Student: What surface does the binder cover on our target, a HicB family antitoxin from a type II toxin-antitoxin system of Lactobacillaceae? Here are the sequences.

Target: MVYKYYGTLAHNTEDNVWEVSFENFPEAVTFGETPADAYEQGKDVLMLALDGRTDFPEPATLKEHIKVDSRHYDQAFQLPFEVSKSEIISSVRH

Starting binder, 65 residues: MPSVPEIIDSVVEEVKSVKDKEEKKALARHYMKVIYELLEKKMSEKEFLKQLQIFYKRLKKALSS

Modelled complex:
């Protein structure tokens, strides 16, 4: 089974980094130097937040408009982060 | 009062010390929330994300130990 959580990528103009966050997991926030790097960093922290769980919150819906503080961010969009049940549940204890 | 680096070192070492894989994972998820709140409170917005990312990388390494 594959789960899909939408992460928000926002470009911070002051620090020149791409920040990534997840509505479903407020603690799962990180950044990367490019959108691709931020995606990989974001997948890593999402997996940490899900690792070993058996309960999965309903994914927040994709948002048509991403509201960001234009004084700090000049671009923002959402990407789907796909996680499989096998990646999350690394082992079942016998 | 321990410093932020001392708290983080202690948390990482505790996660490493747990032998049961499921307990270790649950503890790591718990400390993601705790350390997120600690760093958000103690650090500037600019420094917060840098330190949080470093912590998560250490946490990931601790889970594989």
């Amino acid at each position: 089974m594959v789960y899909k959580y939408y992460g928000t990528l926002a470009h911070n103009t002051e620090d020149n980094v791409w920040e990534v966050s997840f509505e479903n997991f407020p603690e799962a926030v990180t950044f990367g130097e490019t959108p691709a790097d931020a995606y990989e960093q974001g997948k890593d922290v999402l997996m940490l937040a899900l690792d070993g769980r058996t309960d999965f919150p309903e994914p927040a819906t994709l948002k048509e408009h991403i509201k960001v503080d234009s004084r700090h961010y000049d671009q923002a969009f959402q990407l789907p982060f796909e996680v499989s049940k096998s990646e999350i549940i690394s082992s079942v204890r016998h | 009062m321990p410093s932020v680096p001392e708290i983080i070192d202690s948390v990482v070492e505790e996660v490493k010390s747990v032998k049961d894989k499921e307990e270790k994972k649950a503890l790591a998820r718990h400390y993601m929330k705790v350390i997120y709140e600690l760093l958000e409170k103690k650090m500037s917005e600019k420094e917060f994300l840098k330190q949080l990312q470093i912590f998560y990388k250490r946490l990931k390494k601790a889970l594989s130990s």

Tutor: Its second and third helices cover a target strand carrying Phe31, a loop carrying Glu27 and Val29, and a helical stretch around Val45, Leu48 and Ala49. Every structure and outcome here is computed, with no experiment to confirm it. Each round mutates the binder and is judged against the incumbent, the best design so far.

Student: Tyrosine 36 to leucine with leucine 49 to phenylalanine: stronger or weaker binding?

Tutor: Much weaker, the prediction says. In the incumbent, Tyr36 on the second helix rests against target Pro26, Glu27 and Val29, while Leu49 on the third meets target Glu19, Val29 and Phe31. The variant has no reliable placement, so shrinking one and enlarging the other may spoil the fit.

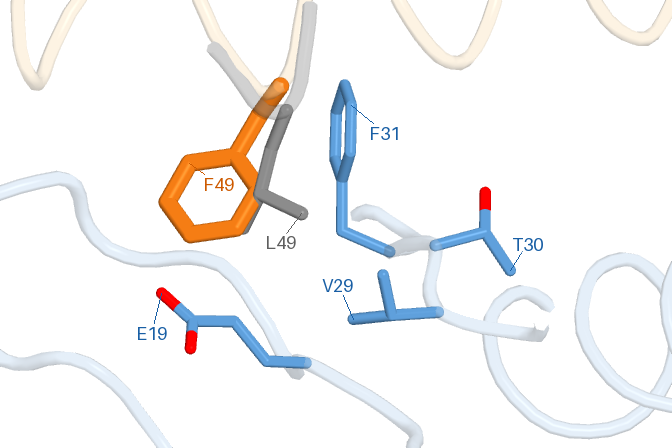
Leucine 49 to phenylalanine, overlaid on the incumbent's pose near target Glu19, Val29 and Phe31, with the old side chain gray, the new orange and target residues blue. Here and below, any dashes link polar atoms that lie close in one sampled model; the description keeps to bonds found in a majority of the models.

Student: True or false: tyrosine 36 to leucine, leucine 52 to methionine and lysine 60 to leucine would outperform the incumbent.

Tutor: False, it is predicted to underperform. Leu36 keeps only target Glu27, and Met52 remains peripheral. Leu60 lies against target Asp44 and Leu48 but cannot form lysine's salt bridge to Asp44. A new hydrogen bond from binder Lys57 to target Gln41 apparently doesn't compensate.

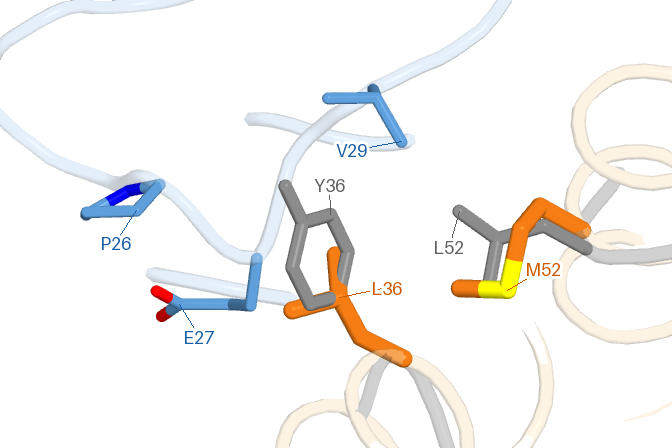
Tyrosine 36 to leucine and leucine 52 to methionine, beside target Pro26, Glu27 and Val29.

Student: Which way, if any, would tyrosine 36 to asparagine with leucine 49 to valine move binding?

Tutor: Far downward in the prediction, with no dependable pose. Both side chains shrink, which plausibly leaves target Val29 and its neighbours poorly covered.

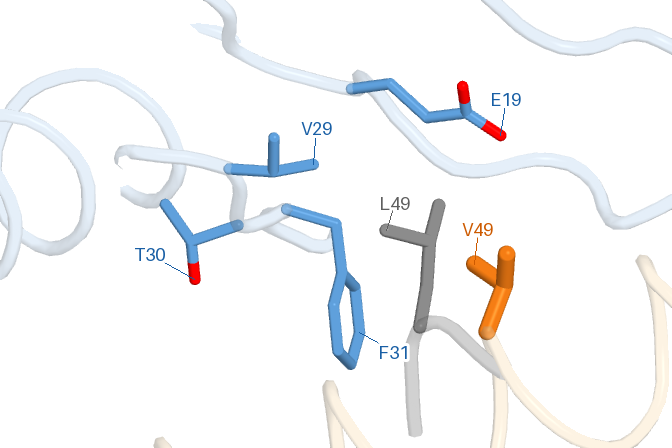
Leucine 49 to valine, beside target Glu19, Val29 and Phe31.

Student: Arginine 29 to aspartate with methionine 32 to phenylalanine: keep or toss?

Tutor: Toss; predicted binding worsens greatly and the docking becomes uncertain. Binder Arg29 lay against target Ala49 and Arg53 and hydrogen-bonded to the backbone of Asp51, which short, acidic aspartate is unlikely to reproduce. Flexible Met32 fitted against target Glu27, Leu48 and Ala49, where a rigid ring might not.

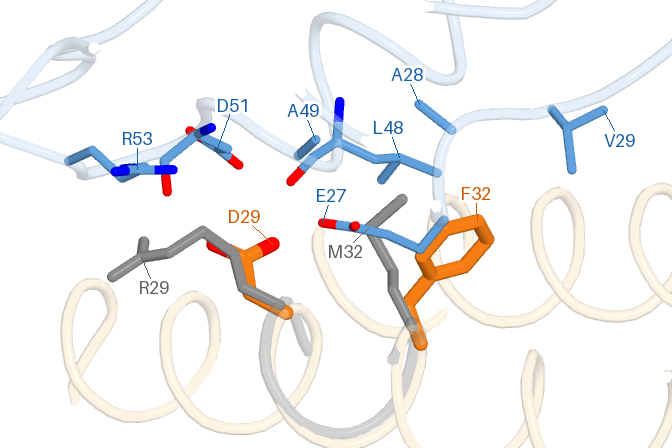
Arginine 29 to aspartate and methionine 32 to phenylalanine, overlaid near target Glu27, Leu48, Ala49 and Asp51.

Student: Would leucine 52 to aspartate, tyrosine 56 to phenylalanine and lysine 57 to leucine disrupt binding?

Tutor: Yes, severely, as modelled, leaving no trustworthy pose. Binder Tyr56 packed against target Val45 and Leu48 and hydrogen-bonded to the Glu27 backbone. Phenylalanine lacks its hydroxyl, and Asp52 would bring a negative charge near that same glutamate. Lys57 only grazed target Gln41. The causes can't be separated.

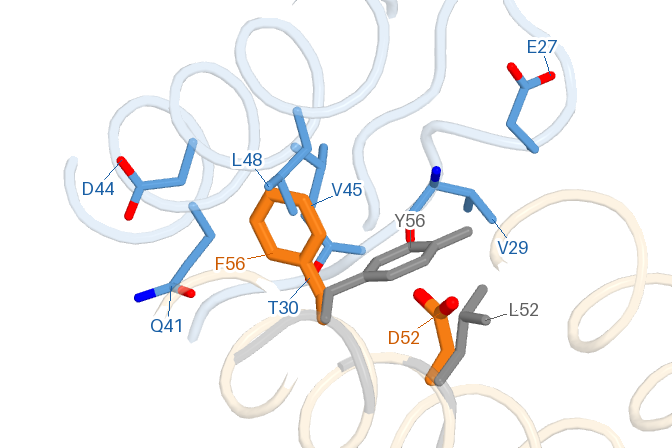
Tyrosine 56 to phenylalanine and leucine 52 to aspartate, overlaid near target Glu27, Val29, Val45 and Leu48.

Student: Glutamate 22 to aspartate with methionine 32 to lysine: stronger or weaker?

Tutor: Far weaker by prediction, and the binder finds no settled position. Glu22 merely brushed target Gly52 and Ser91, so I suspect Lys32, which would put a charge against nonpolar target Leu48 and Ala49.

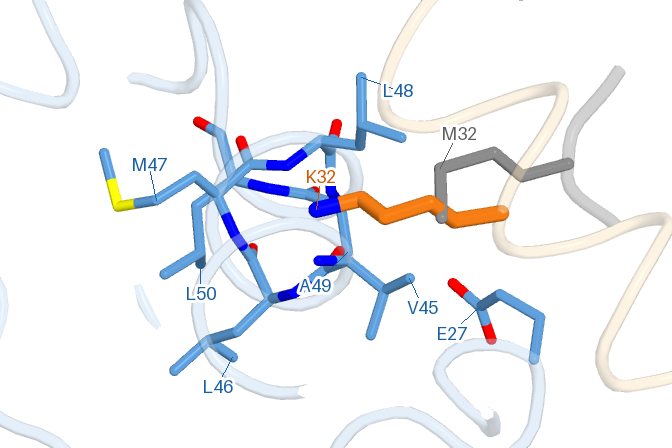
Methionine 32 to lysine, overlaid near target Glu27, Leu48 and Ala49.

Student: True or false: arginine 29 to glutamate with leucine 63 to phenylalanine would beat the incumbent.

Tutor: False, it is expected to fall far short, without a reliable pose. Glutamate might suit the target's Arg53, but it cannot donate arginine's hydrogen bond to the Asp51 backbone. Phe63 adds bulk where leucine only skimmed target Leu48 and Asp51.

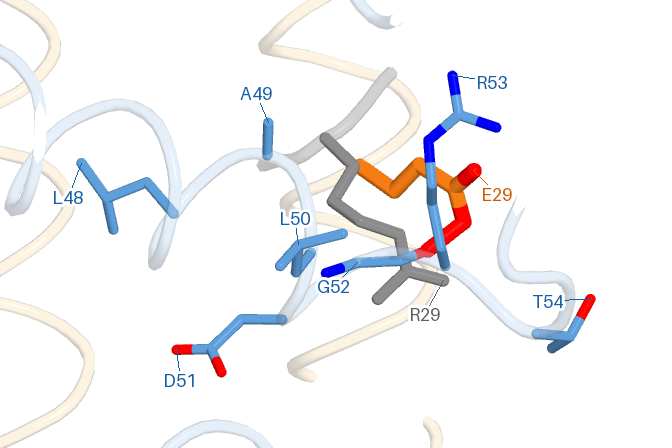
Arginine 29 to glutamate, beside target Ala49, Asp51 and Arg53.

Student: Where would lysine 25 to phenylalanine, arginine 29 to leucine and leucine 49 to isoleucine take binding?

Tutor: Steeply downward in the model, with the placement unresolved. Binder Lys25 formed a salt bridge with target Asp51 and a hydrogen bond to Ser90. Nonpolar side chains at 25 and 29 would leave Asp51 without either polar partner, while Ile49 changes the shape facing target Phe31.

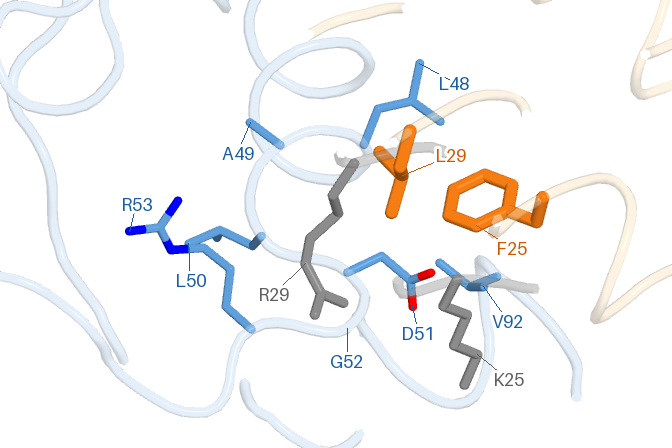
Arginine 29 to leucine and lysine 25 to phenylalanine, beside target Asp51, Arg53 and Val92.

Student: Keep or toss tyrosine 36 to tryptophan, lysine 60 to methionine and leucine 63 to valine?

Tutor: Toss; computed binding is much worse, and no clear pose emerges. Tryptophan may fit the target's Pro26 loop poorly, methionine gives up the salt bridge to target Asp44, and valine shortens a marginal contact.

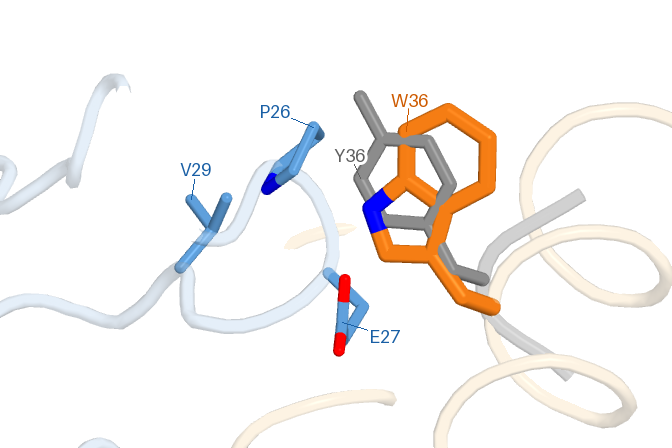
Tyrosine 36 to tryptophan, beside target Pro26, Glu27 and Val29.

Student: Would tyrosine 36 to methionine with leucine 63 to asparagine disrupt binding?

Tutor: Yes, badly, in the prediction, and the docking is again uncertain. Methionine lacks the flat ring that lay on the target loop, and Asn63 turns polar near target Leu48. Tyrosine's shape may matter, though it hasn't been changed alone.

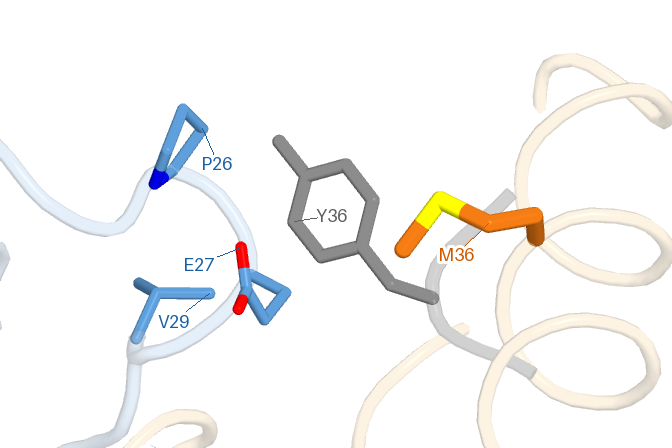
Tyrosine 36 to methionine, overlaid near target Pro26, Glu27 and Val29.

Student: Phenylalanine 48 to leucine, lysine 50 to asparagine and leucine 52 to proline: stronger or weaker?

Tutor: Much weaker as computed, with no credible pose. These binder residues hardly reached the target, so lost contacts explain little. Proline lacks the backbone hydrogen a helix needs and could distort the third helix.

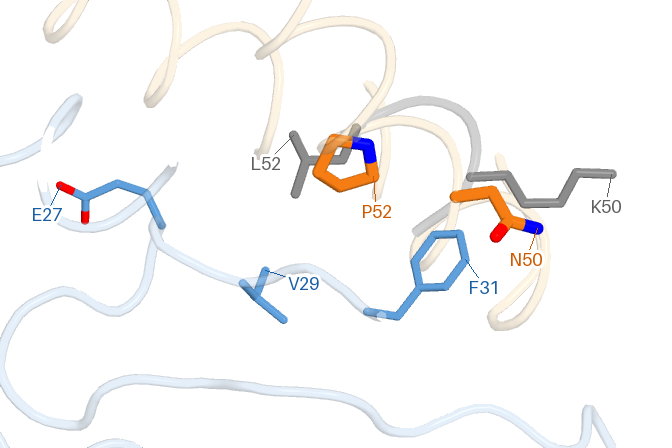
Leucine 52 to proline and lysine 50 to asparagine, overlaid near target Glu27, Val29 and Phe31.

Student: True or false: leucine 49 to glutamate with lysine 57 to glutamate would outperform the incumbent.

Tutor: False, it is predicted to do far worse and has no dependable placement. Glu49 would set an acid beside target Glu19 and against nonpolar Val29 and Phe31, a likely mismatch. Glu57 reverses a charge at the margin, near target Gln41.

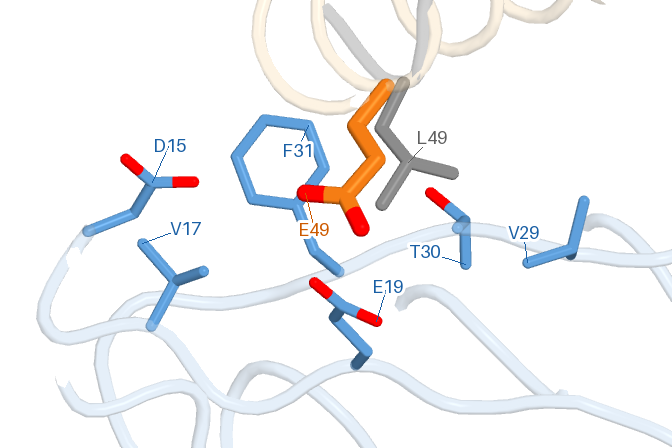
Leucine 49 to glutamate, overlaid near target Glu19, Val29 and Phe31.

Student: In what direction would isoleucine 35 to valine, glutamate 45 to histidine and tyrosine 56 to histidine move binding?

Tutor: Sharply upward in the prediction, making this the new incumbent. Binder Glu45 only grazed target Tyr73, whereas His45 packs against target Glu19 and hydrogen-bonds to it. His56 still covers target Val45 and Leu48 but loses the bond to the Glu27 backbone, so that bond seems dispensable here. Binder Val35 has no steady contact. Binder Leu52 takes over target Val29 from Leu49, and Lys25 gains target Gly52. Replacing an acid with a partner for Glu19 is an attractive explanation, but the three mutations share the credit.

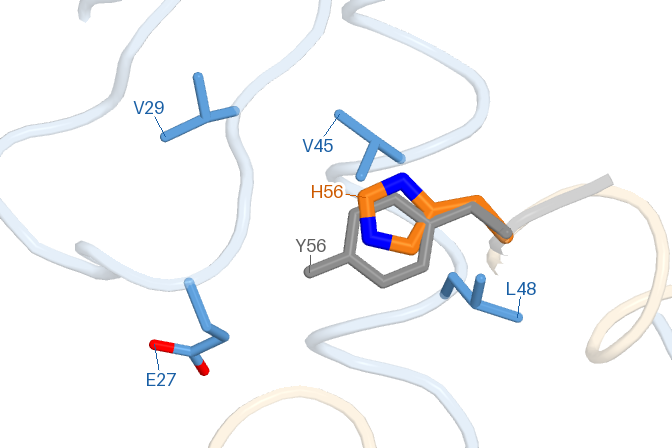
Tyrosine 56 to histidine, beside target Glu27, Val45 and Leu48.

Student: Lysine 21 to glutamate with arginine 29 to valine: keep or toss?

Tutor: Toss; modelled binding worsens greatly. Position 21 has no steady contact either way. Val29 in the binder touches target Ala49 and Gly52 but loses the bond to the Asp51 backbone, a plausible cost. Binder Lys33 also comes near the like charge of target Arg53, and target Val29 passes from Leu52 back to Leu49.

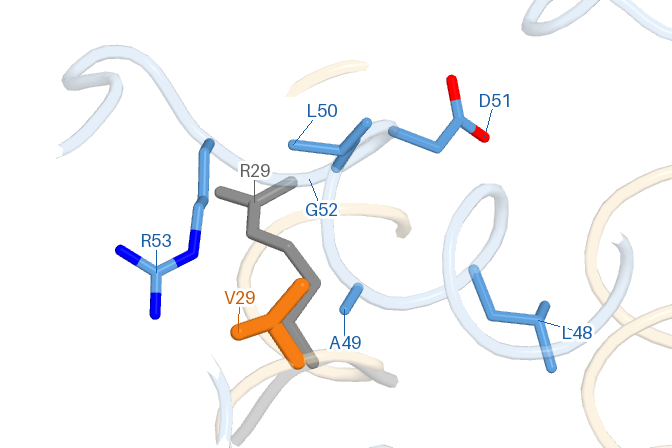
Arginine 29 to valine, beside target Ala49, Asp51, Gly52 and Arg53.

Student: Would leucine 49 to lysine with serine 65 to alanine disrupt binding?

Tutor: Yes, heavily, by prediction. Lys49 gains a salt bridge to target Glu19 but loses leucine's packing against Phe31, while Ala65 drops only a faint touch on target His94. That suggests the nonpolar fit is worth more than the charge pair.

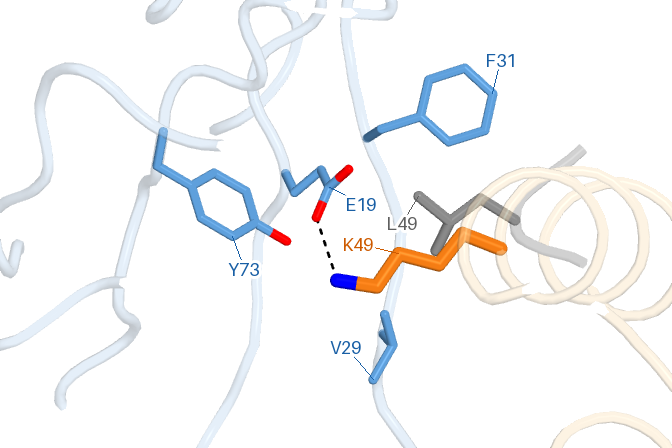
Leucine 49 to lysine, beside target Glu19, Val29 and Phe31.

Student: Glutamate 22 to asparagine, lysine 25 to glutamate and glutamine 53 to phenylalanine: stronger or weaker?

Tutor: Far weaker in the model, with no reliable docking. Binder Gln53 hydrogen-bonded to target Thr30, Gln41 and the Phe31 backbone, which phenylalanine cannot do. Glu25 would face the like charge of target Asp51. Either could mask any effect of Asn22, out near target Gly52.

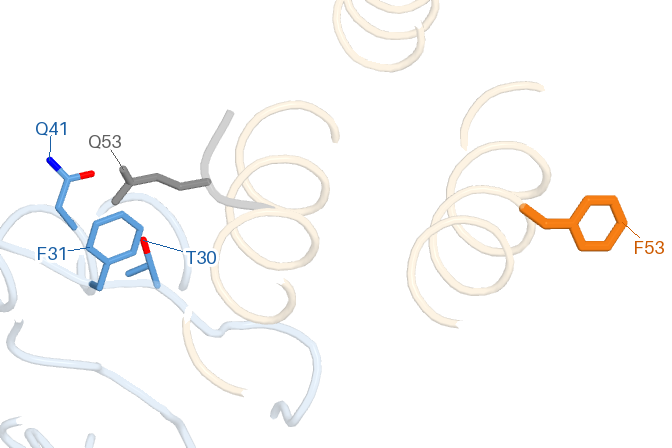
Glutamine 53 to phenylalanine, overlaid near target Thr30, Phe31 and Gln41.

Student: True or false: arginine 29 to glutamate, lysine 46 to tyrosine and lysine 57 to arginine would beat the incumbent.

Tutor: False, it is expected to underperform. Glu29 makes a salt bridge with target Arg53, but loses the Asp51 backbone bond and sits near the target's acidic Glu27, probably a poor trade. Tyr46 packs against target Asp15 as lysine did, and Arg57 stays marginal. Binder Lys50 gains target Phe31, while Lys25 loses Gly52 and Lys33 nears Arg53.

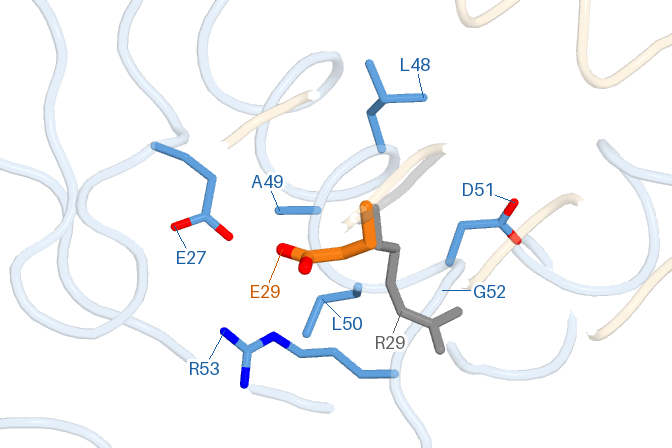
Arginine 29 to glutamate, beside target Glu27, Asp51 and Arg53.

Student: Which way would glutamate 22 to asparagine with alanine 62 to isoleucine move binding?

Tutor: Upward, as predicted, so both are carried forward. Where Glu22 only brushed target Gly52, Asn22 packs against Val92. Binder Lys25 gains hydrogen bonds to the side chain and backbone of target Ser91, and Lys60 packs against Asp44. Removing the acid may free Lys25 to engage the target's tail. Ile62 has no steady contact, though an indirect effect is possible.

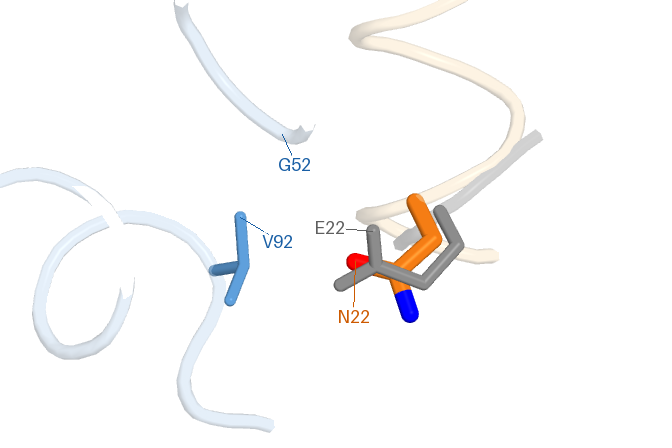
Glutamate 22 to asparagine, beside target Gly52 and Val92.

Student: Which design comes out best overall?

Tutor: That one, carrying Asn22, Val35, His45, His56 and Ile62. Its interface is modelled confidently, and its predicted binding is far better than the start's.

Final binder: MPSVPEIIDSVVEEVKSVKDKNEKKALARHYMKVVYELLEKKMSHKEFLKQLQIFHKRLKKILSS

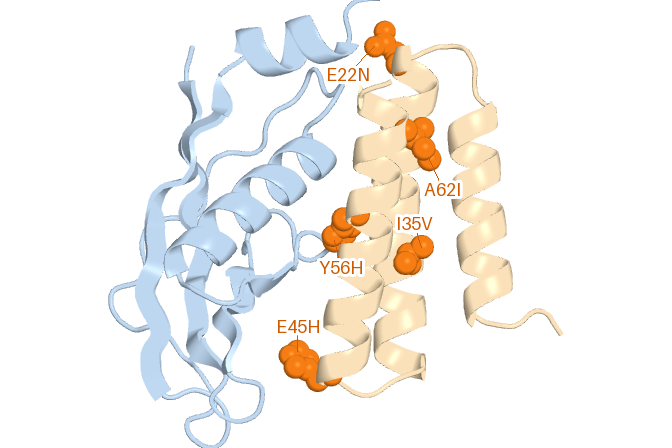
The final complex, with the target pale blue, the binder pale orange and side chains that differ from the start as orange spheres.

Student: What does this target want from a binder?

Tutor: The predictions favor a snug, largely nonpolar centre: Met32 and His56 against the target helix around Leu48, Tyr36 and Leu52 against target Val29, and Leu49 against target Phe31. Around it they favor hydrogen-bond donors and positive charges: Lys25 and Arg29 at target Asp51, His45 at Glu19, Lys60 at Asp44, and Gln53 at Thr30 and Gln41. Neutral Asn22 appears to suit the edge by target Val92.

They disfavor charges at binder positions 32 and 49, replacing Tyr36 or Arg29, stripping polar groups from 25, 53 or 60, and proline within the third helix. A new salt bridge did not rescue variants that gave up packing or a backbone hydrogen bond. Since mutations always came in groups, each preference is an inference.